An arginine projects from one helix of the target, an anti-sigma factor antagonist from Bacillota, beside a patch of nonpolar side chains and glycines. The designs reviewed here were helical minibinders of 77 residues, modelled against that surface.

Target: MDIRSEKVGDVLVVRVSGELDLATAGEFRHRVDADLDRFGSRDVVIDFSELGFLDSSGLGALLGRYRRVAERGGRVAVSGCAPHVRRVLELSGVMRIIACHPSVREAVAAFGGDTSSASGGGVP

Starting binder: SNSEEEEEEEEEEEEEEQEIEALKELIEILLDKMERKGVDPKLVERKKRKFRRLLKQRDIPGLRELKEELFAILDRN

Here is the predicted structure of the unmutated complex.
């Protein structure tokens, strides 16, 4: 698993590649928490565009981050899920509480509070 | 001699433990959402007691059912 983080506006973007499972869940939890503090962000997008595998341990880690961020008044979204990852999120019920967007750009835009259509979201 | 059968049983127990952990996290989120939305405190407490019992019993089918019950309550609000 590899994790790369950046700030986009006031939103932390955490790009996760490889697998999110029992072996990697601890590192994921630690890195997200550390990066939220380091960047001073309240809202986070977990970018799954390079994630190849997600299981129940990974779901638990994601949900634990959702709880921690929500306790601090922030929001969590995911982006770029491959079909098999999206299916795991759908079957678990996680999609009913964590929004999934096609891209980081769309996820960040949703946190801006403007829910204009995607065609309108690219226009100032 | 039968180490492959023991490894397979251990993998099944790990998979069950992983599912229990994920269900636990999700149910805790749903209970918190019910509280924040002002769902009847008596109902919330009853669901919390059911959750603690099912978790102690490691009752995966019961936990899955509770998850759906809580979603249904939130959907009505």

Every structure described, and every gain, loss or lack of change, was a computational estimate rather than a measurement.

At the start, the binder's first helix ran along the target from Ser56 past Leu63 to Tyr66 and that arginine, Arg67. Its third helix met target Ser92, Gly93 and Arg96, and both helices touched target Ile97. Each round was built on the running best and compared with it.

## Round 1: Lys33Leu

Lys33Leu was predicted to be deleterious. In the binder's first helix, Lys33 had hydrogen-bonded to target Tyr66 and lain against both Tyr66 and Ile97. Leucine only grazed them, probably because it is shorter and has no polar tip.

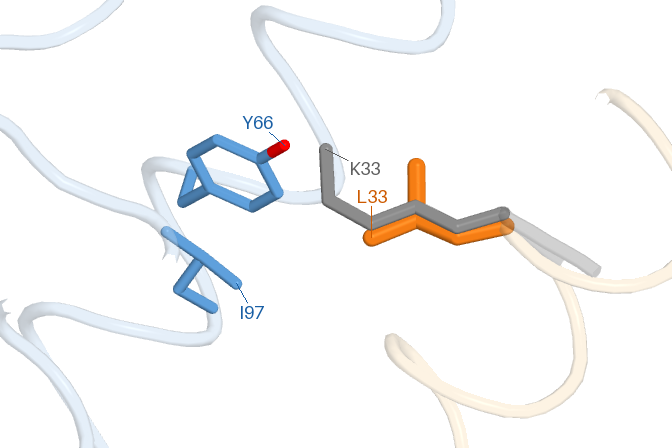
Lys33Leu beside target Tyr66 and Ile97, with the old side chain in gray, the new one in orange and target residues in blue. These views use one predicted model apiece and draw its polar contacts as dashes; only those that persist from model to model count as bonds in the text.

## Round 2: Ala22Leu/Glu28Trp/Asp75Trp

Ala22Leu/Glu28Trp/Asp75Trp scored far below the starting design. Binder position 22 traded contact with target Ser56 for Leu59. The tryptophans rested on target Arg67 and Arg96 but could not replace the salt bridges that Glu28 and Asp75 had made there. Lost charge pairing was a plausible cause, though no substitution was tested alone.

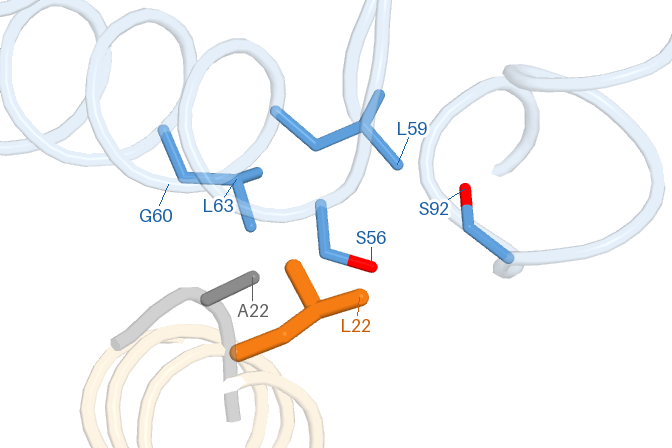
Ala22Leu near target Ser56, Leu59, Gly60 and Leu63.

## Round 3: Ile29Val

Ile29Val was expected to reduce affinity sharply. Valine still touched the same target residues as isoleucine: Leu63, Tyr66, Arg67 and Ile97. However, binder Glu25 lost its salt bridge to Arg67 and Gln18 its packing on Ser57, while Arg36 gained a hydrogen bond to the target Ala70 backbone. Removing one carbon from this central position may have shifted the whole helix.

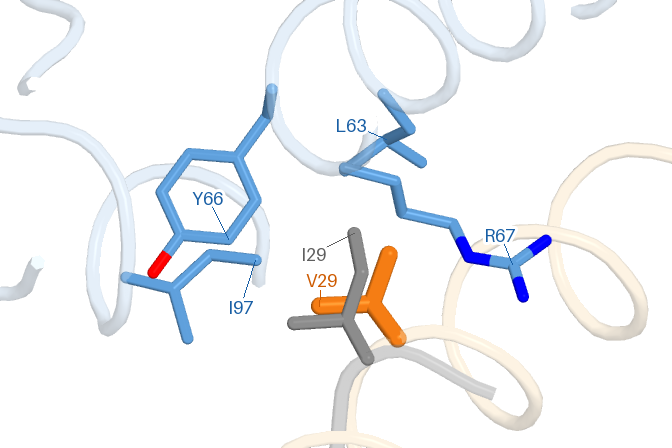
Ile29Val among target Leu63, Tyr66, Arg67 and Ile97.

## Round 4: Leu26Phe

Leu26Phe was predicted to be beneficial and became the running best. The ring, on the binder's first helix, kept leucine's contacts with target Leu63 and Ile97 and extended to Gly93 and Val94. Glycine leaves room for a flat ring to approach the backbone, and better filling of this nonpolar hollow probably outweighed the loss of binder Glu25's contact with Leu63.

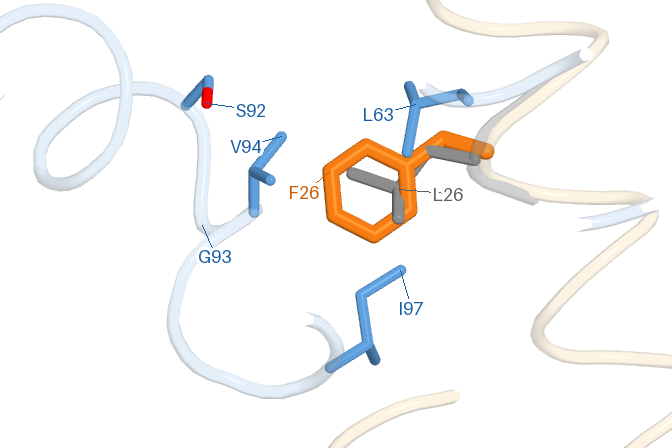
Leu26Phe with target Leu63, Gly93, Val94 and Ile97.

## Round 5: Phe26Tyr/Glu28Ala/Phe71Gly

Phe26Tyr/Glu28Ala/Phe71Gly fell far below the running best. Tyrosine retained the ring's packing and added hydrogen bonds to the backbone of target Ser92 and Gly93. Meanwhile, Ala28 gave up the salt bridge to target Arg67, and Gly71 removed the third-helix ring that had covered target Arg96 and Ile97. Those losses could have masked any effect of the hydroxyl.

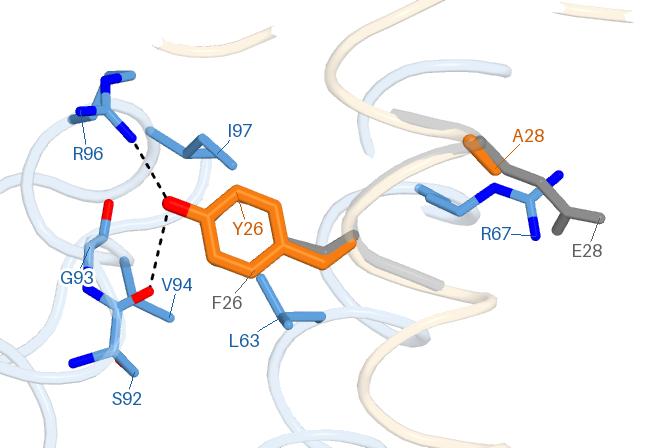
Phe26Tyr and Glu28Ala with target Leu63, Arg67, Ser92, Gly93 and Ile97.

## Round 6: Phe26Met/Glu28Asp/Asp75Tyr

Phe26Met/Glu28Asp/Asp75Tyr was predicted to be deleterious. Methionine reached the same target residues as phenylalanine, and Asp28 preserved the salt bridge to target Arg67. The clearest loss was at binder position 75, where tyrosine only brushed target Arg96 in place of pairing with its charge. A flexible methionine might also have filled the hollow less well, but the effects could not be separated.

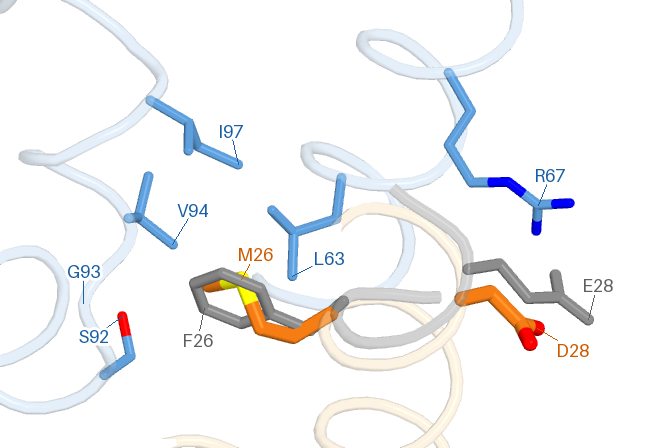
Phe26Met and Glu28Asp with target Leu63, Arg67, Gly93, Val94 and Ile97.

## Round 7: Ala22Ser/Glu25Asn/Phe71Leu

With Ala22Ser/Glu25Asn/Phe71Leu, predicted affinity dropped steeply. Ser22 gained hydrogen bonds to the backbone of target Ser56 and Gly60. Asn25 made a hydrogen bond to target Arg67 where glutamate had formed a salt bridge, and Leu71 kept contact with target Arg96 but lost Ile97. The new polar contacts apparently did not make up for weaker charge pairing and less nonpolar cover.

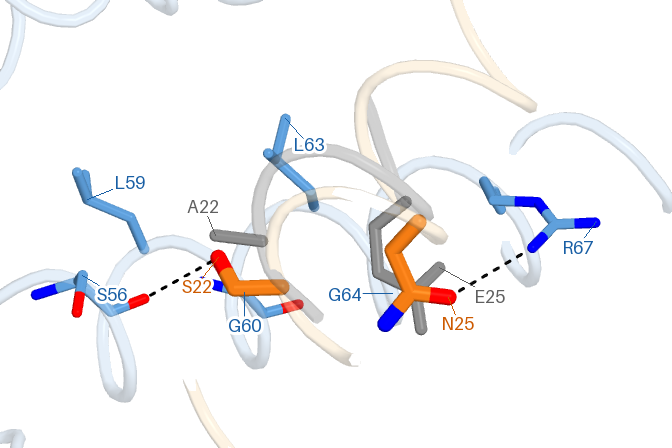
Glu25Asn and Ala22Ser with target Ser56, Gly60 and Arg67.

## Round 8: Ile29Leu

Ile29Leu scored well below the running best, a large loss. Leucine held on to target Tyr66, Arg67 and Ile97 but no longer reached Leu63, and binder Gln18 lost its contacts with target Leu22 and Ser57. Since leucine and isoleucine differ only in branching, the result suggested that shape mattered here as well as size.

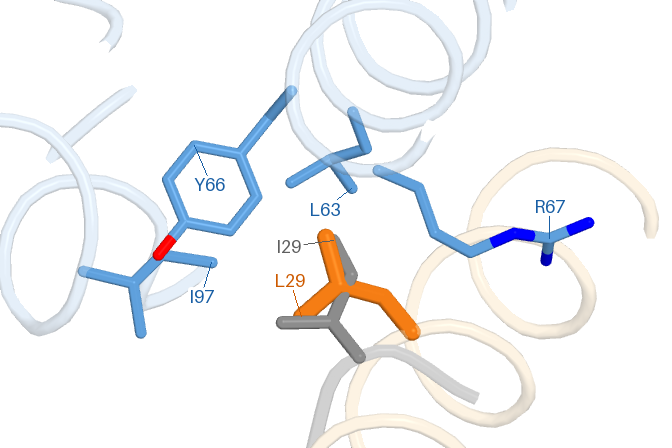
Ile29Leu among target Leu63, Tyr66, Arg67 and Ile97.

## Round 9: Ile27Asn/Arg36Lys/Phe51Leu

Ile27Asn/Arg36Lys/Phe51Leu was predicted to be neutral and was not carried forward. Binder positions 27 and 51 had no lasting contact with the target before or after. Lys36 hydrogen-bonded to the backbone of target Ala70, which arginine had only skimmed. Such a bond at the rim competes with water and may have been worth little.

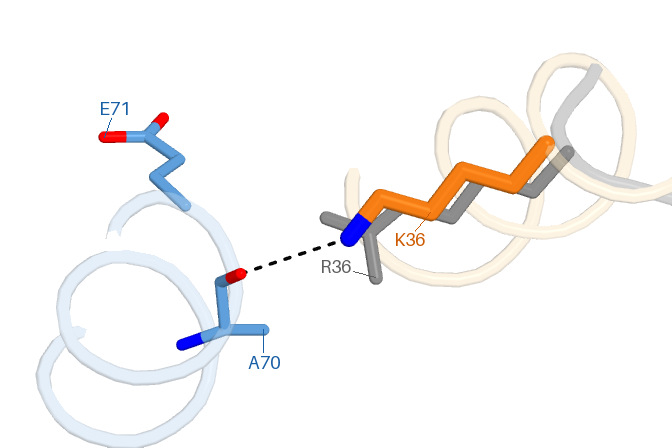
Arg36Lys near target Ala70 and Glu71.

## Round 10: Ile29Trp

Ile29Trp was predicted to be strongly deleterious. The variant could not be placed reliably on the target, so its contacts were unknown. Tryptophan was probably too bulky for the space isoleucine had occupied among target Leu63, Tyr66, Arg67 and Ile97, in keeping with the close fit implied by valine and leucine.

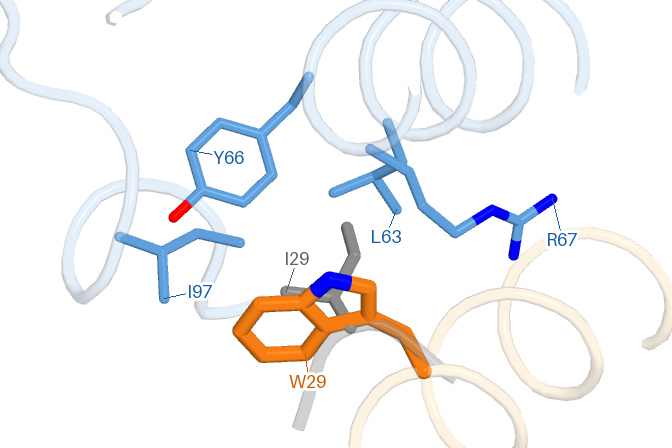
Ile29Trp with target Leu63, Tyr66, Arg67 and Ile97.

## Round 11: Phe26Gln

Phe26Gln was expected to reduce affinity greatly. No dependable binding arrangement emerged. Phenylalanine had packed against target Leu63, Gly93, Val94 and Ile97, and a polar amide would likely cover that surface poorly while being costly to remove from water.

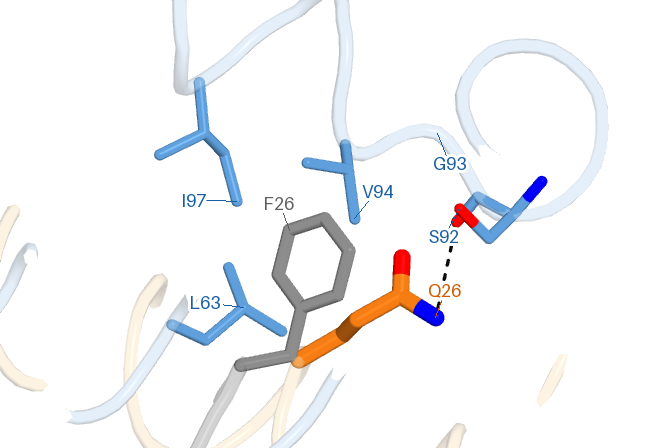
Phe26Gln with target Leu63, Gly93, Val94 and Ile97.

## Round 12: Glu25Ser/Glu28Asp/Lys33Trp

Glu25Ser/Glu28Asp/Lys33Trp scored far below the running best. Its position on the target was too uncertain for contacts to be read. Serine could not reproduce Glu25's salt bridge to target Arg67, aspartate shortened the other acid facing it, and tryptophan replaced the lysine bonded to target Tyr66. Any of these could have contributed.

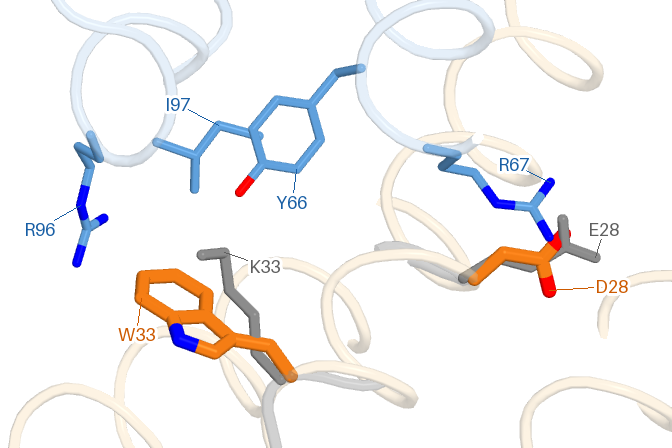
Lys33Trp and Glu28Asp, laid onto the earlier design's pose, with target Tyr66, Arg67, Arg96 and Ile97.

## Round 13: Ala22Met

Ala22Met was expected to enhance affinity, and it joined Phe26 in the running best. Alanine had made only glancing contact with target Ser56, Gly60 and Leu63, whereas methionine lay across Leu59, Gly60 and Leu63. Its long, flexible side chain probably filled space left open over the glycine. Leucine had also reached Leu59 in round 2, but the accompanying tryptophans had obscured its effect.

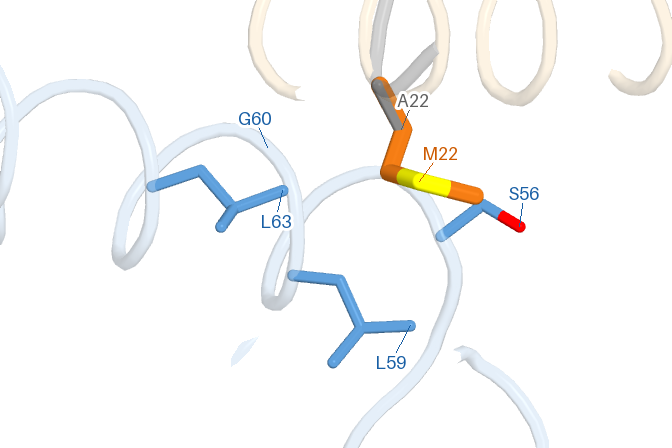
Ala22Met over target Ser56, Leu59, Gly60 and Leu63.

## Round 14: Glu10Lys/Gln18Ala/Asp32Met

Glu10Lys/Gln18Ala/Asp32Met scored above the running best, and all three substitutions were carried forward. Met32 packed against target Ala70, where aspartate had made no stable contact. Ala18 still touched target Ser57 but gave up glutamine's hydrogen bond to it and its contact with target Leu22. Binder position 10 remained off the interface.

The added nonpolar contact was one possible source of the gain, as was alanine's preference for helices, but no single substitution could be credited.

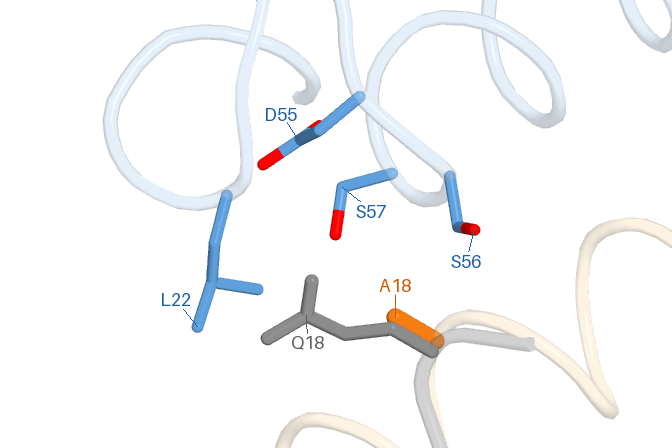
Gln18Ala near target Leu22, Asp55, Ser56 and Ser57.

## Round 15: Lys67Arg

Lys67Arg left predicted affinity essentially unchanged and was not kept. On the binder's third helix, arginine made the same hydrogen bond to the target Ser92 backbone as lysine had, as might be expected of another long, positive side chain.

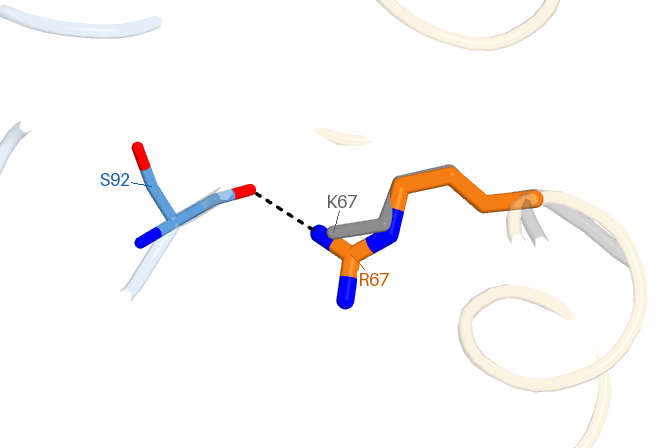
Binder Lys67Arg beside target Ser92.

## Round 16: Arg58Met

Arg58Met scored level with the running best, which stayed in place. This position lay in a binder loop, and neither side chain engaged the target consistently. Binder Ala18 picked up a contact with target Ser56, without apparent benefit.

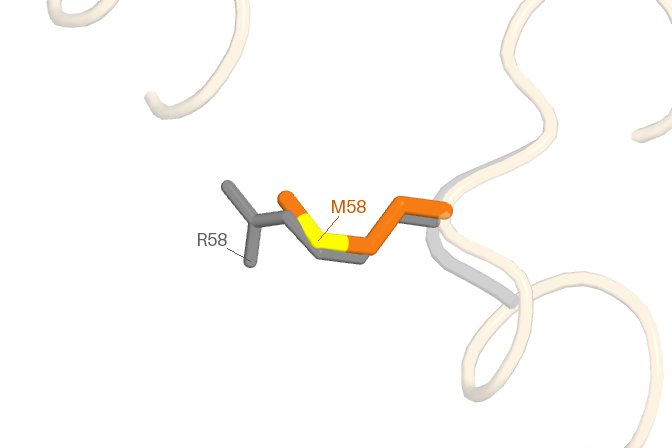
Arg58Met, with no target residue close enough to be drawn.

## Round 17: Glu19Ala

Glu19Ala was predicted to be neutral, so Glu19 remained. Both side chains, on the binder's first helix, only grazed target Ser56. The acid had no salt bridge with the target to lose, which probably explained why it was dispensable.

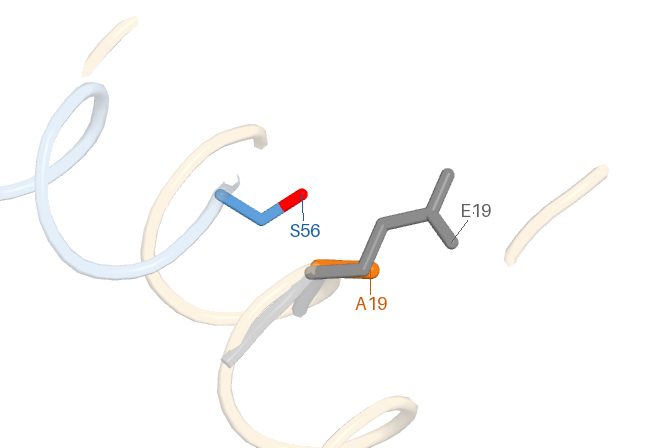
Glu19Ala near target Ser56.

## Round 18: Glu14Asp/Leu30Phe/Met32Ala

Glu14Asp/Leu30Phe/Met32Ala was expected to reduce affinity. Asp14 and Phe30 made closer contact with target Leu22 and Ile97, respectively, but Ala32 no longer reached Ala70. Binder Met22 also lost its packing on target Leu63, and Lys33 its packing on Tyr66 and Ile97. The new ring may have displaced useful neighbors, or the loss of Met32 may have mattered; this combination could not distinguish the two.

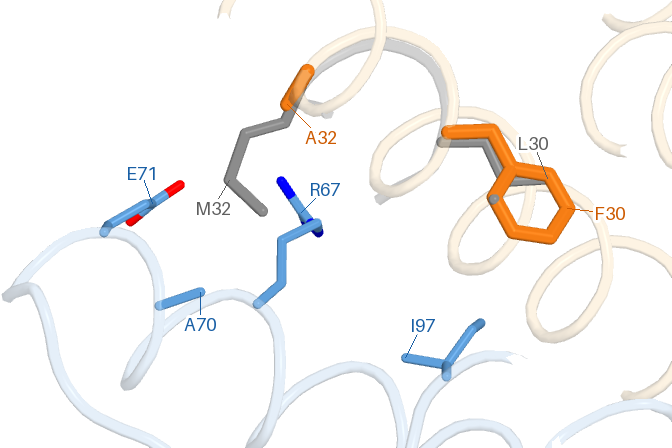
Met32Ala and Leu30Phe with target Arg67, Ala70, Glu71 and Ile97.

## Round 19: Lys67Thr

Lys67Thr scored about the same as the running best and was not adopted. The short threonine lost the hydrogen bond to the target Ser92 backbone and made no other lasting contact. Together with the arginine variant, this suggested that the bond contributed little.

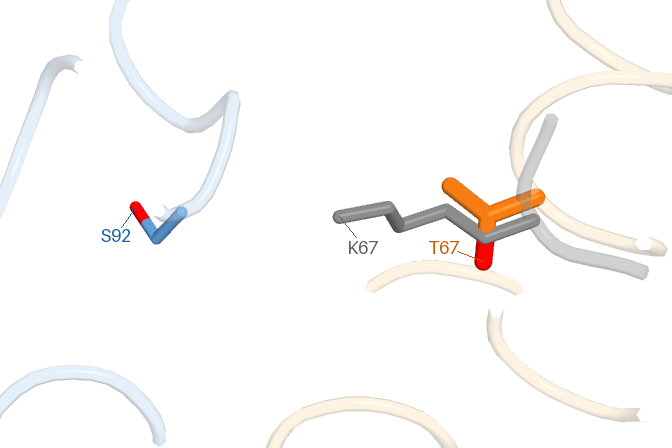
Binder Lys67Thr near target Ser92.

## The overall best design

The best design was the one from round 14, carrying Glu10Lys/Gln18Ala/Ala22Met/Leu26Phe/Asp32Met. It scored far above the starting binder, and its interface was modelled with confidence.

Final binder: SNSEEEEEEKEEEEEEEAEIEMLKEFIEILLMKMERKGVDPKLVERKKRKFRRLLKQRDIPGLRELKEELFAILDRN

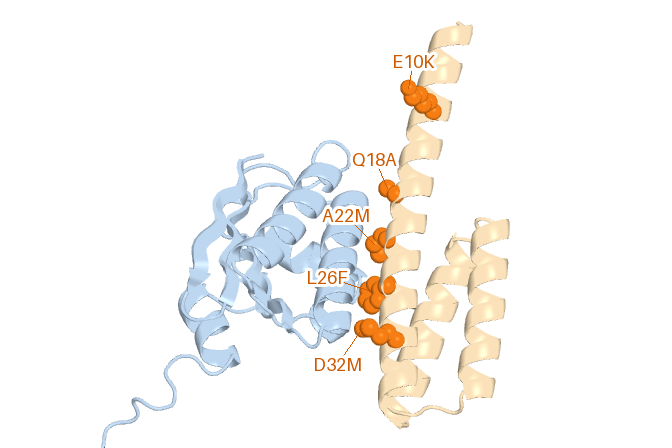
The final complex, with the target in pale blue, the binder in pale orange and side chains that differ from the start as orange spheres.

## What the predictions favored

The predictions favored a closely fitted nonpolar stripe on the binder's first helix: flexible methionine at 22 over target Leu59, Gly60 and Leu63, phenylalanine at 26 against Gly93 and Val94, and isoleucine at 29 between Leu63, Tyr66, Arg67 and Ile97. Single substitutions supported each choice. Binder Lys33, long enough both to pack on and to bond with target Tyr66, was preferred to leucine.

Around this core, the best design paired binder Glu25 and Glu28 with target Arg67, and binder Glu68 and Asp75 with target Arg96. Binder Phe71 covered Arg96 and Ile97, and Met32 reached Ala70. Support for these was less direct, since Glu68 was never varied and the others changed only in combinations.

The predictions argued against smaller, differently branched or bulkier replacements for Ile29, against a polar amide at 26 and, more tentatively, against removing the acids facing the arginines or shrinking Phe71. Added hydrogen bonds to the target backbone never accompanied a predicted gain. Binder positions 19, 58 and 67 tolerated the substitutions tried and appeared to be the safest places for further variation.